# A nanobody against a winged helix-turn-helix regulator

Exposed β-strands pose a mixed chemical problem: their aliphatic side chains shed water readily, while their free backbone groups and polar neighbors need hydrogen-bond partners. This nanobody faces such a surface on a winged helix-turn-helix transcriptional regulator from Candidatus Naiadarchaeales. All structures and outcomes here are model predictions, plausible but untested by experiment.

Target: MKYKLAEKLGKREKNIIKFLKENSGSCSLTSIRKYSGIPNTTLHRIIRKLERMNMILTIKVKKIRVIILAK

Starting nanobody: QVQLVESGGGVVQPGRSLRLSCAASGSGYRIIPMGWYRQAPGKQRELVASIDLDDGSTNYADSVKGRFTISRDNSKNTMYLQMNSLKPEDTAVYYCYAVGQYRNSRGRIAFALYWGQGTQVTVSS

Predicted starting complex, target first:
Amino acid sequence: MKYKLAEKLGKREKNIIKFLKENSGSCSLTSIRKYSGIPNTTLHRIIRKLERMNMILTIKVKKIRVIILAK
Amino acid sequence: QVQLVESGGGVVQPGRSLRLSCAASGSGYRIIPMGWYRQAPGKQRELVASIDLDDGSTNYADSVKGRFTISRDNSKNTMYLQMNSLKPEDTAVYYCYAVGQYRNSRGRIAFALYWGQGTQVTVSS
Repeated sequence: MKYKLAEKLGKREKNIIKFLKENSGSCSLTSIRKYSGIPNTTLHRIIRKLERMNMILTIKVKKIRVIILAK
Repeated sequence: QVQLVESGGGVVQPGRSLRLSCAASGSGYRIIPMGWYRQAPGKQRELVASIDLDDGSTNYADSVKGRFTISRDNSKNTMYLQMNSLKPEDTAVYYCYAVGQYRNSRGRIAFALYWGQGTQVTVSS
């Protein structure tokens, strides 16, 4: 049996987008991790997926990784 | 509000150079990183180069290291991307970006992302 992965947004991904919208479009990666409670490895995978879909960008501001809605 | 004005794109042969410019104007925000992203048709947007306007530190994508140089002049909020030894793989729309730091109405630090309109760079024989 072949395993096919869906490219649609899951609940966790939608909640992250909602959280960003509620926070003026940007949050530090640390704030998202605290808000979501998602384990680091899973959160990293979700962030990369959202970046691949052009929904967010990760931008380094000084030494902080900031997640920003791409609009 | 921050406005970004880009210039310098064009069509060139492989091995040639181009220089992109990006001027930022506006008030109410402290701009900290500026830089360039690029996007080719059907591909993901990728960071090309960035510069921190406070300390001058730079960062480059591996694909452009040694060929591209980001810099700023002595005036604030203006930056350049010198693109040497251009390859067909560098063909893309190049977008200037800036991140402005501000205190929101609740007194917390927030960030706003600004984009230029994009400038086409085409490298073909």

Numbering runs sequentially along each chain, without an antibody scheme. Substitutions are always in the nanobody, and target residues are identified as such.

## 1. D54->K and Y102->H

D54 in CDR2 forms a salt bridge with target K62, while Y102 in CDR3 grazes target S24. The modelled interface deteriorates. Neither new residue holds a steady contact, and binder I32 and Y97 lose packing. Turning an ion pair into two neighboring positive charges probably contributes.

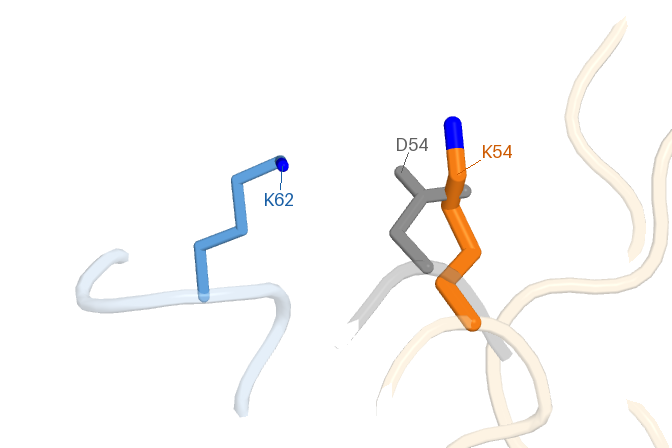
D54->K beside target K62, with the old side chain gray, the new one orange and the target blue, as in all close-ups. Throughout, dashed lines are the polar contacts of just the one model drawn; the text follows the consensus of the predictions, so the two can differ.

## 2. I32->F and F111->I

I32 in CDR1 rests on target V61 and K62. F111 in CDR3 covers target V61 and V66, and its backbone hydrogen-bonds to target S26. The calculation strongly disfavors this variant and finds no reliable pose. Both sites remain hydrophobic, so shape is the likelier problem.

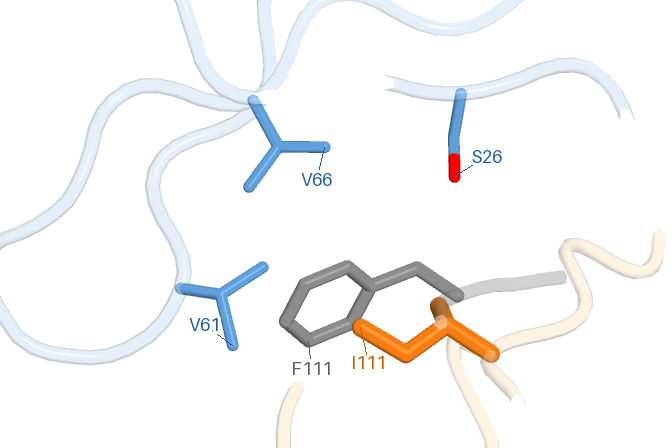
F111->I, superimposed on the earlier pose, with target S26, V61 and V66.

## 3. V99->I and L113->N

Both CDR3 residues pack against target I59 and I68. The variant is a much poorer predicted binder, with no dependable placement. Isoleucine may crowd the patch, or the short, polar asparagine may cover it poorly.

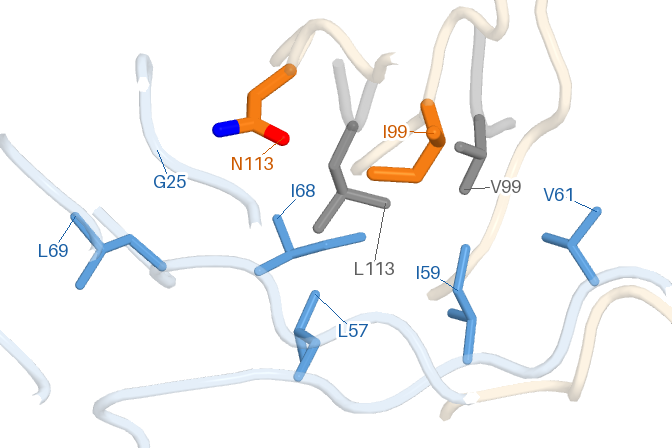
V99->I and L113->N near target L57, I59 and I68.

## 4. I32->F and Y102->I

I32 lies against target V61 and K62, and Y102 brushes target S24. The pair is predicted to be deleterious, and the pose becomes uncertain. Both variants containing F32 lose ground, hinting that a ring fits badly there, though it is never tested alone.

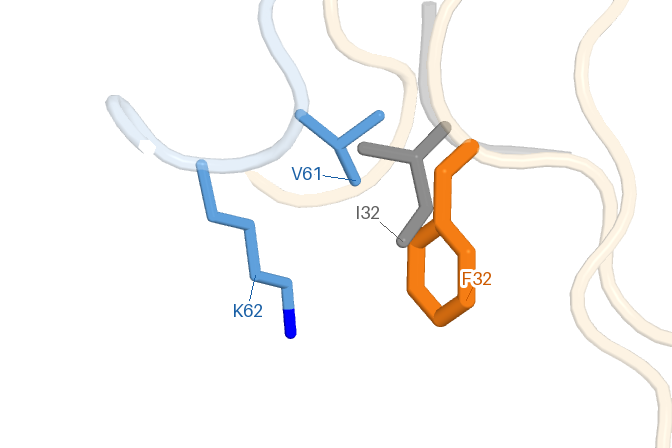
I32->F beside target V61 and K62.

## 5. F111->L and L113->V

F111 covers target V61 and V66, and L113 covers target I59 and I68. The calculation disfavors the variant and cannot place it confidently. Both replacements are smaller and may leave the hydrophobic strand face underpacked.

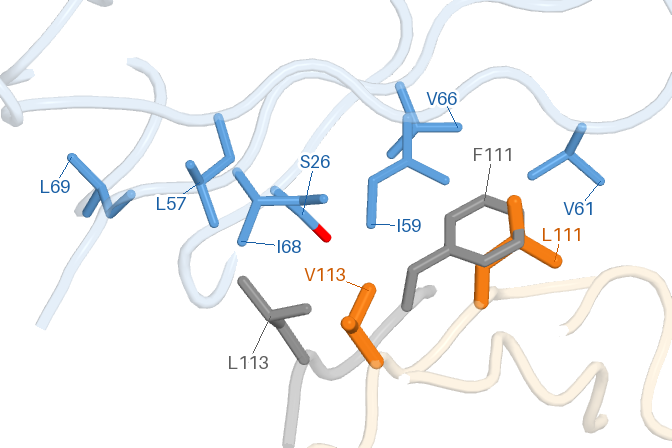
F111->L and L113->V over target I59, V61, V66 and I68.

## 6. D54->Y and F111->Q

D54 pairs with target K62, while F111 sits on the target valines. The modelled interface deteriorates sharply, leaving no trustworthy pose. Removing a charge partner and an aromatic cover together could explain this, but their shares cannot be separated.

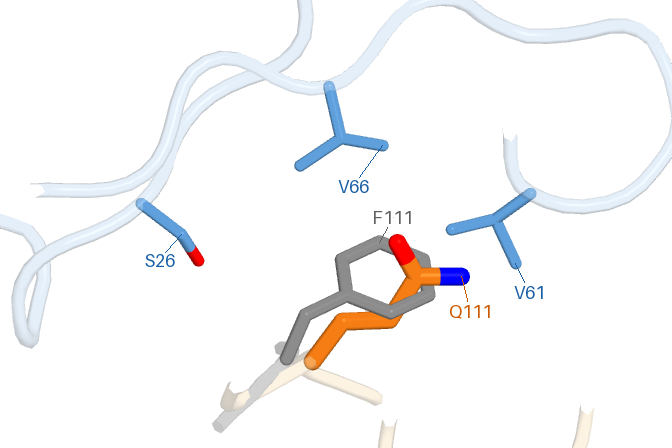
F111->Q, superimposed on the earlier pose, with target S26, V61 and V66.

## 7. V99->D and Y102->S

V99 nestles against target I59 and I68, whereas Y102 only skims target S24. Predicted binding is far poorer, and no pose is convincing. The likely cost is stripping water from a carboxylate beside two isoleucines that offer nothing in return.

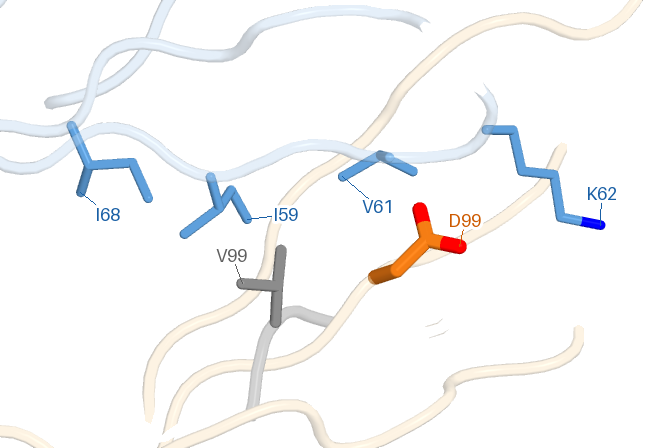
V99->D near target I59, V61 and I68.

## 8. P33->E and Y102->N

P33 in CDR1 packs on target V61, and Y102 lightly touches target S24. These substitutions are predicted to be strongly deleterious, with the docking unresolved. Glutamate may suit the nearby valine and backbone carbonyls poorly, although losing the ring at 102 could also matter.

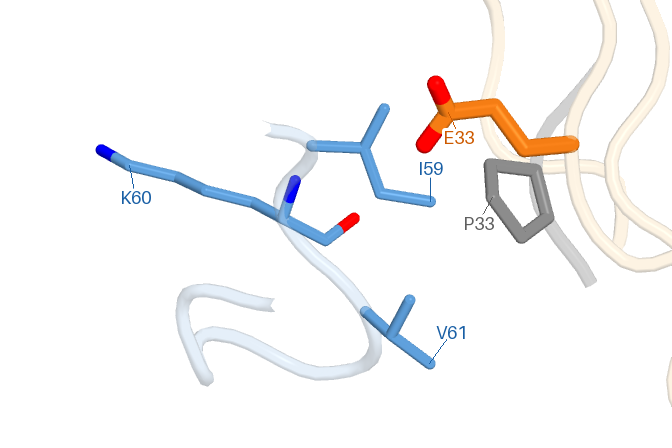
P33->E beside target I59, K60 and V61.

## 9. F111->Y and Y114->F

F111 packs on target V61 and V66 and bonds through its backbone to target S26; Y114 in CDR3 has no steady contact. The modelled interface improves, and this variant becomes the working design. Y111 keeps the same contacts and F114 still makes none consistently. Retaining the ring probably preserves the fit, but the contacts do not explain the gain.

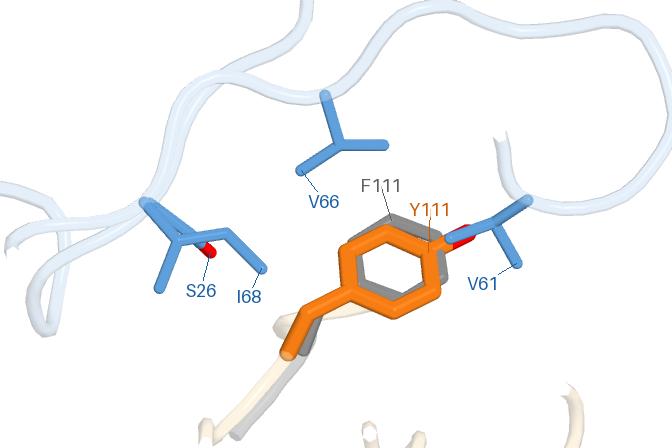
F111->Y with target S26, V61, V66 and I68.

## 10. P33->R and L113->Q

In the working design, P33 touches target V61 and L113 touches target I68. The variant is a much better predicted binder, and both substitutions are carried forward.

R33 hydrogen-bonds to the backbone of target K60. Q113 packs on target L57, I68 and A70 and hydrogen-bonds to the backbone of target I68 and L69. Long side chains with polar tips seem well suited to reaching these exposed backbone groups.

The pose also shifts. Binder R45 gains packing and a hydrogen bond with target N54, and binder Y97 meets target L57. Meanwhile binder I32 and D52 give up their packing and salt bridge with target K62, and binder Q44 loses its hydrogen bond to target R52. The gain belongs to this whole rearrangement.

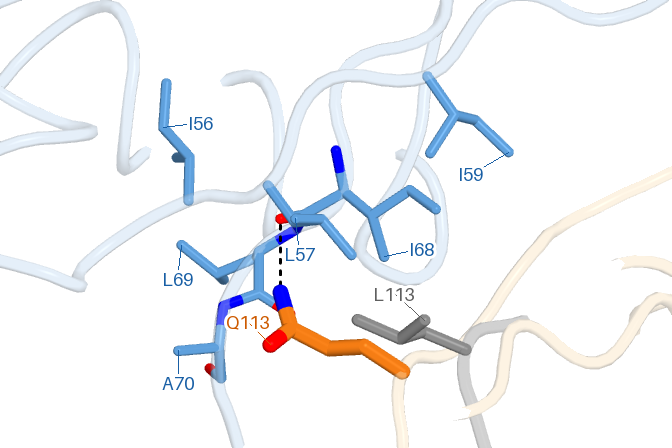
L113->Q among target L57, I68, L69 and A70.

## 11. R33->S and Y111->D

R33 bonds to the target K60 backbone, and Y111 now spans target S26, V61, V66 and I68. The calculation heavily disfavors the pair and settles on no reliable pose. Serine is probably too short for that bond, while aspartate puts charge on a hydrophobic patch.

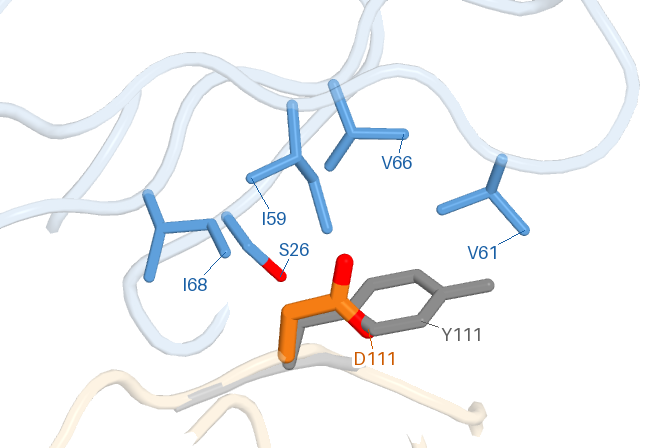
Y111->D, superimposed on the earlier pose, with target V61, V66 and I68.

## 12. R33->I and F114->P

R33 reaches the target K60 backbone, while F114 has no persistent partner. Predicted binding falls steeply, and the placement is uncertain. Isoleucine has no side-chain donor, and proline may distort the backbone next to binder Q113.

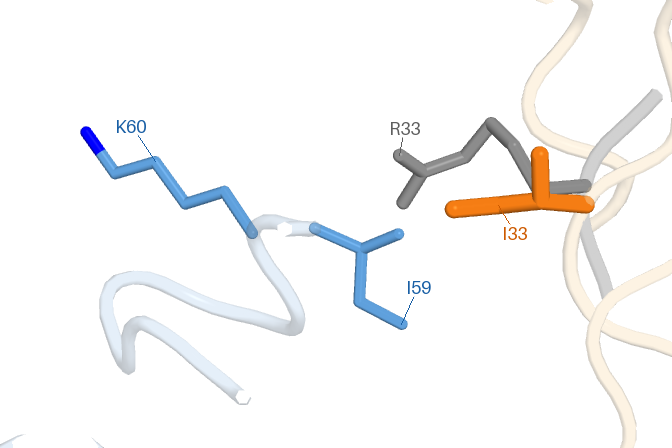
R33->I near target I59 and K60.

## 13. Q113->L and F114->Y

Q113 combines packing with hydrogen bonds to the target I68 and L69 backbone; F114 lacks a steady contact. Restoring these starting residues is predicted to be strongly deleterious. L113 touches target L57 and A70 but makes neither hydrogen bond, and binder N104 loses its packing on target S24. Since Y114 makes no steady contact either, the missing glutamine amide is the likeliest cause.

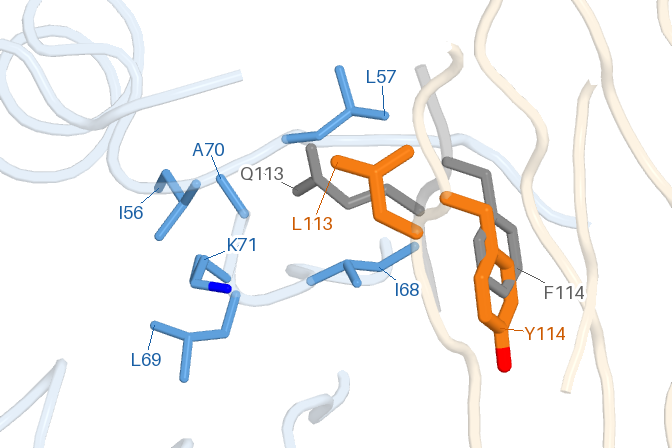
Q113->L and F114->Y near target L57, I68, L69, A70 and K71.

## 14. Y97->W and A110->V

In CDR3, Y97 packs on target L57, and A110 makes glancing contact with target S24 and S26. The modelled interface deteriorates markedly. W97 does add target I59, and V110 packs on target S24, but framework residues Y37, Q44 and R45 lose their packing on target L57, R52 and N54, respectively. The added bulk may lever the framework away.

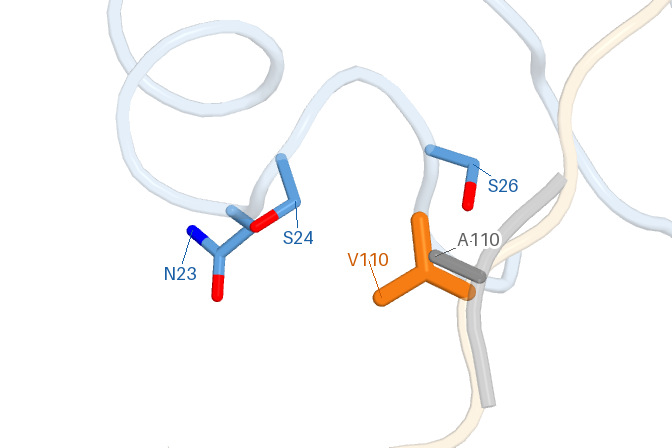
A110->V beside target N23, S24 and S26.

## 15. A110->V and Y111->R

A110 just reaches the target serines, while Y111 covers target V61, V66 and I68. This is a far poorer predicted binder, without a credible pose. Arginine brings charge to a nonpolar patch, and valine, shared with the previous variant, may crowd the loop.

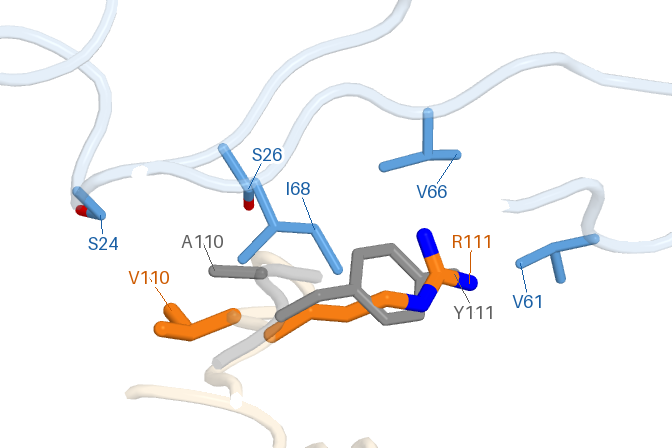
A110->V and Y111->R, superimposed on the earlier pose, with target S24, S26, V61, V66 and I68.

## 16. Y102->F and N104->D

Y102 now hydrogen-bonds to the backbone of target S24, and N104 in CDR3 packs on and hydrogen-bonds to the same serine. The calculation favors this variant, which becomes the working design. F102 trades the bond for packing, D104 keeps both interactions, and binder Q113 adds packing on target L69. Aspartate may be a better acceptor for the serine, but neither substitution is isolated.

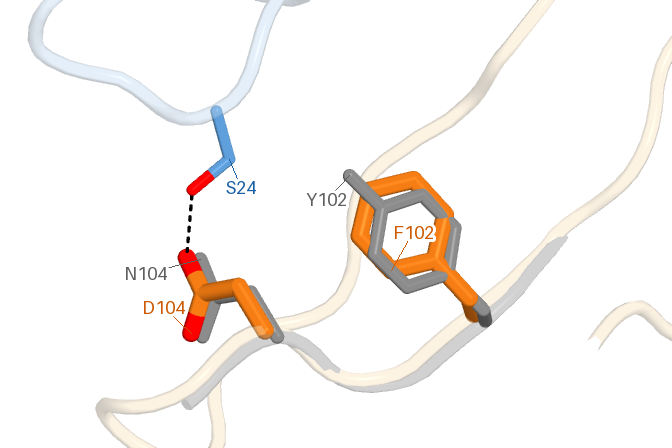
Y102->F and N104->D around target S24.

## What the predictions favor

Variant 16 is the best overall, a far better predicted binder than the start, with a confidently modelled interface. It carries P33->R, Y102->F, N104->D, F111->Y, L113->Q and Y114->F.

Final nanobody: QVQLVESGGGVVQPGRSLRLSCAASGSGYRIIRMGWYRQAPGKQRELVASIDLDDGSTNYADSVKGRFTISRDNSKNTMYLQMNSLKPEDTAVYYCYAVGQFRDSRGRIAYAQFWGQGTQVTVSS

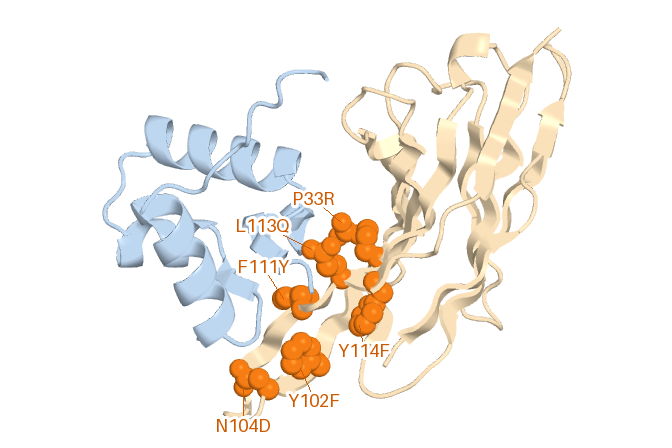
The final complex, with the target pale blue, the nanobody pale orange and substituted side chains as orange spheres.

The predictions favor a fitted hydrophobic center: an aromatic ring at binder 111 over target V61, V66 and I68, a compact valine at 99 against target I59 and I68, and tyrosines at 37 and 97 on target L57. Around it they favor long polar side chains that reach target backbone, with glutamine at 113 for I68 and L69 and arginine at 33 for K60.

At the rim, binder F102 and D104 meet target S24, binder R108 and R45 hydrogen-bond to target N23 and N54, and binder F114 rests on target K71.

Because every variant pairs two substitutions, the cautions are inferences. The calculations argue against charge at 99 or 111, losing the ring at 111, shortening 113 or removing its amide, and adding bulk at 97 or 110 where it may cost framework contact.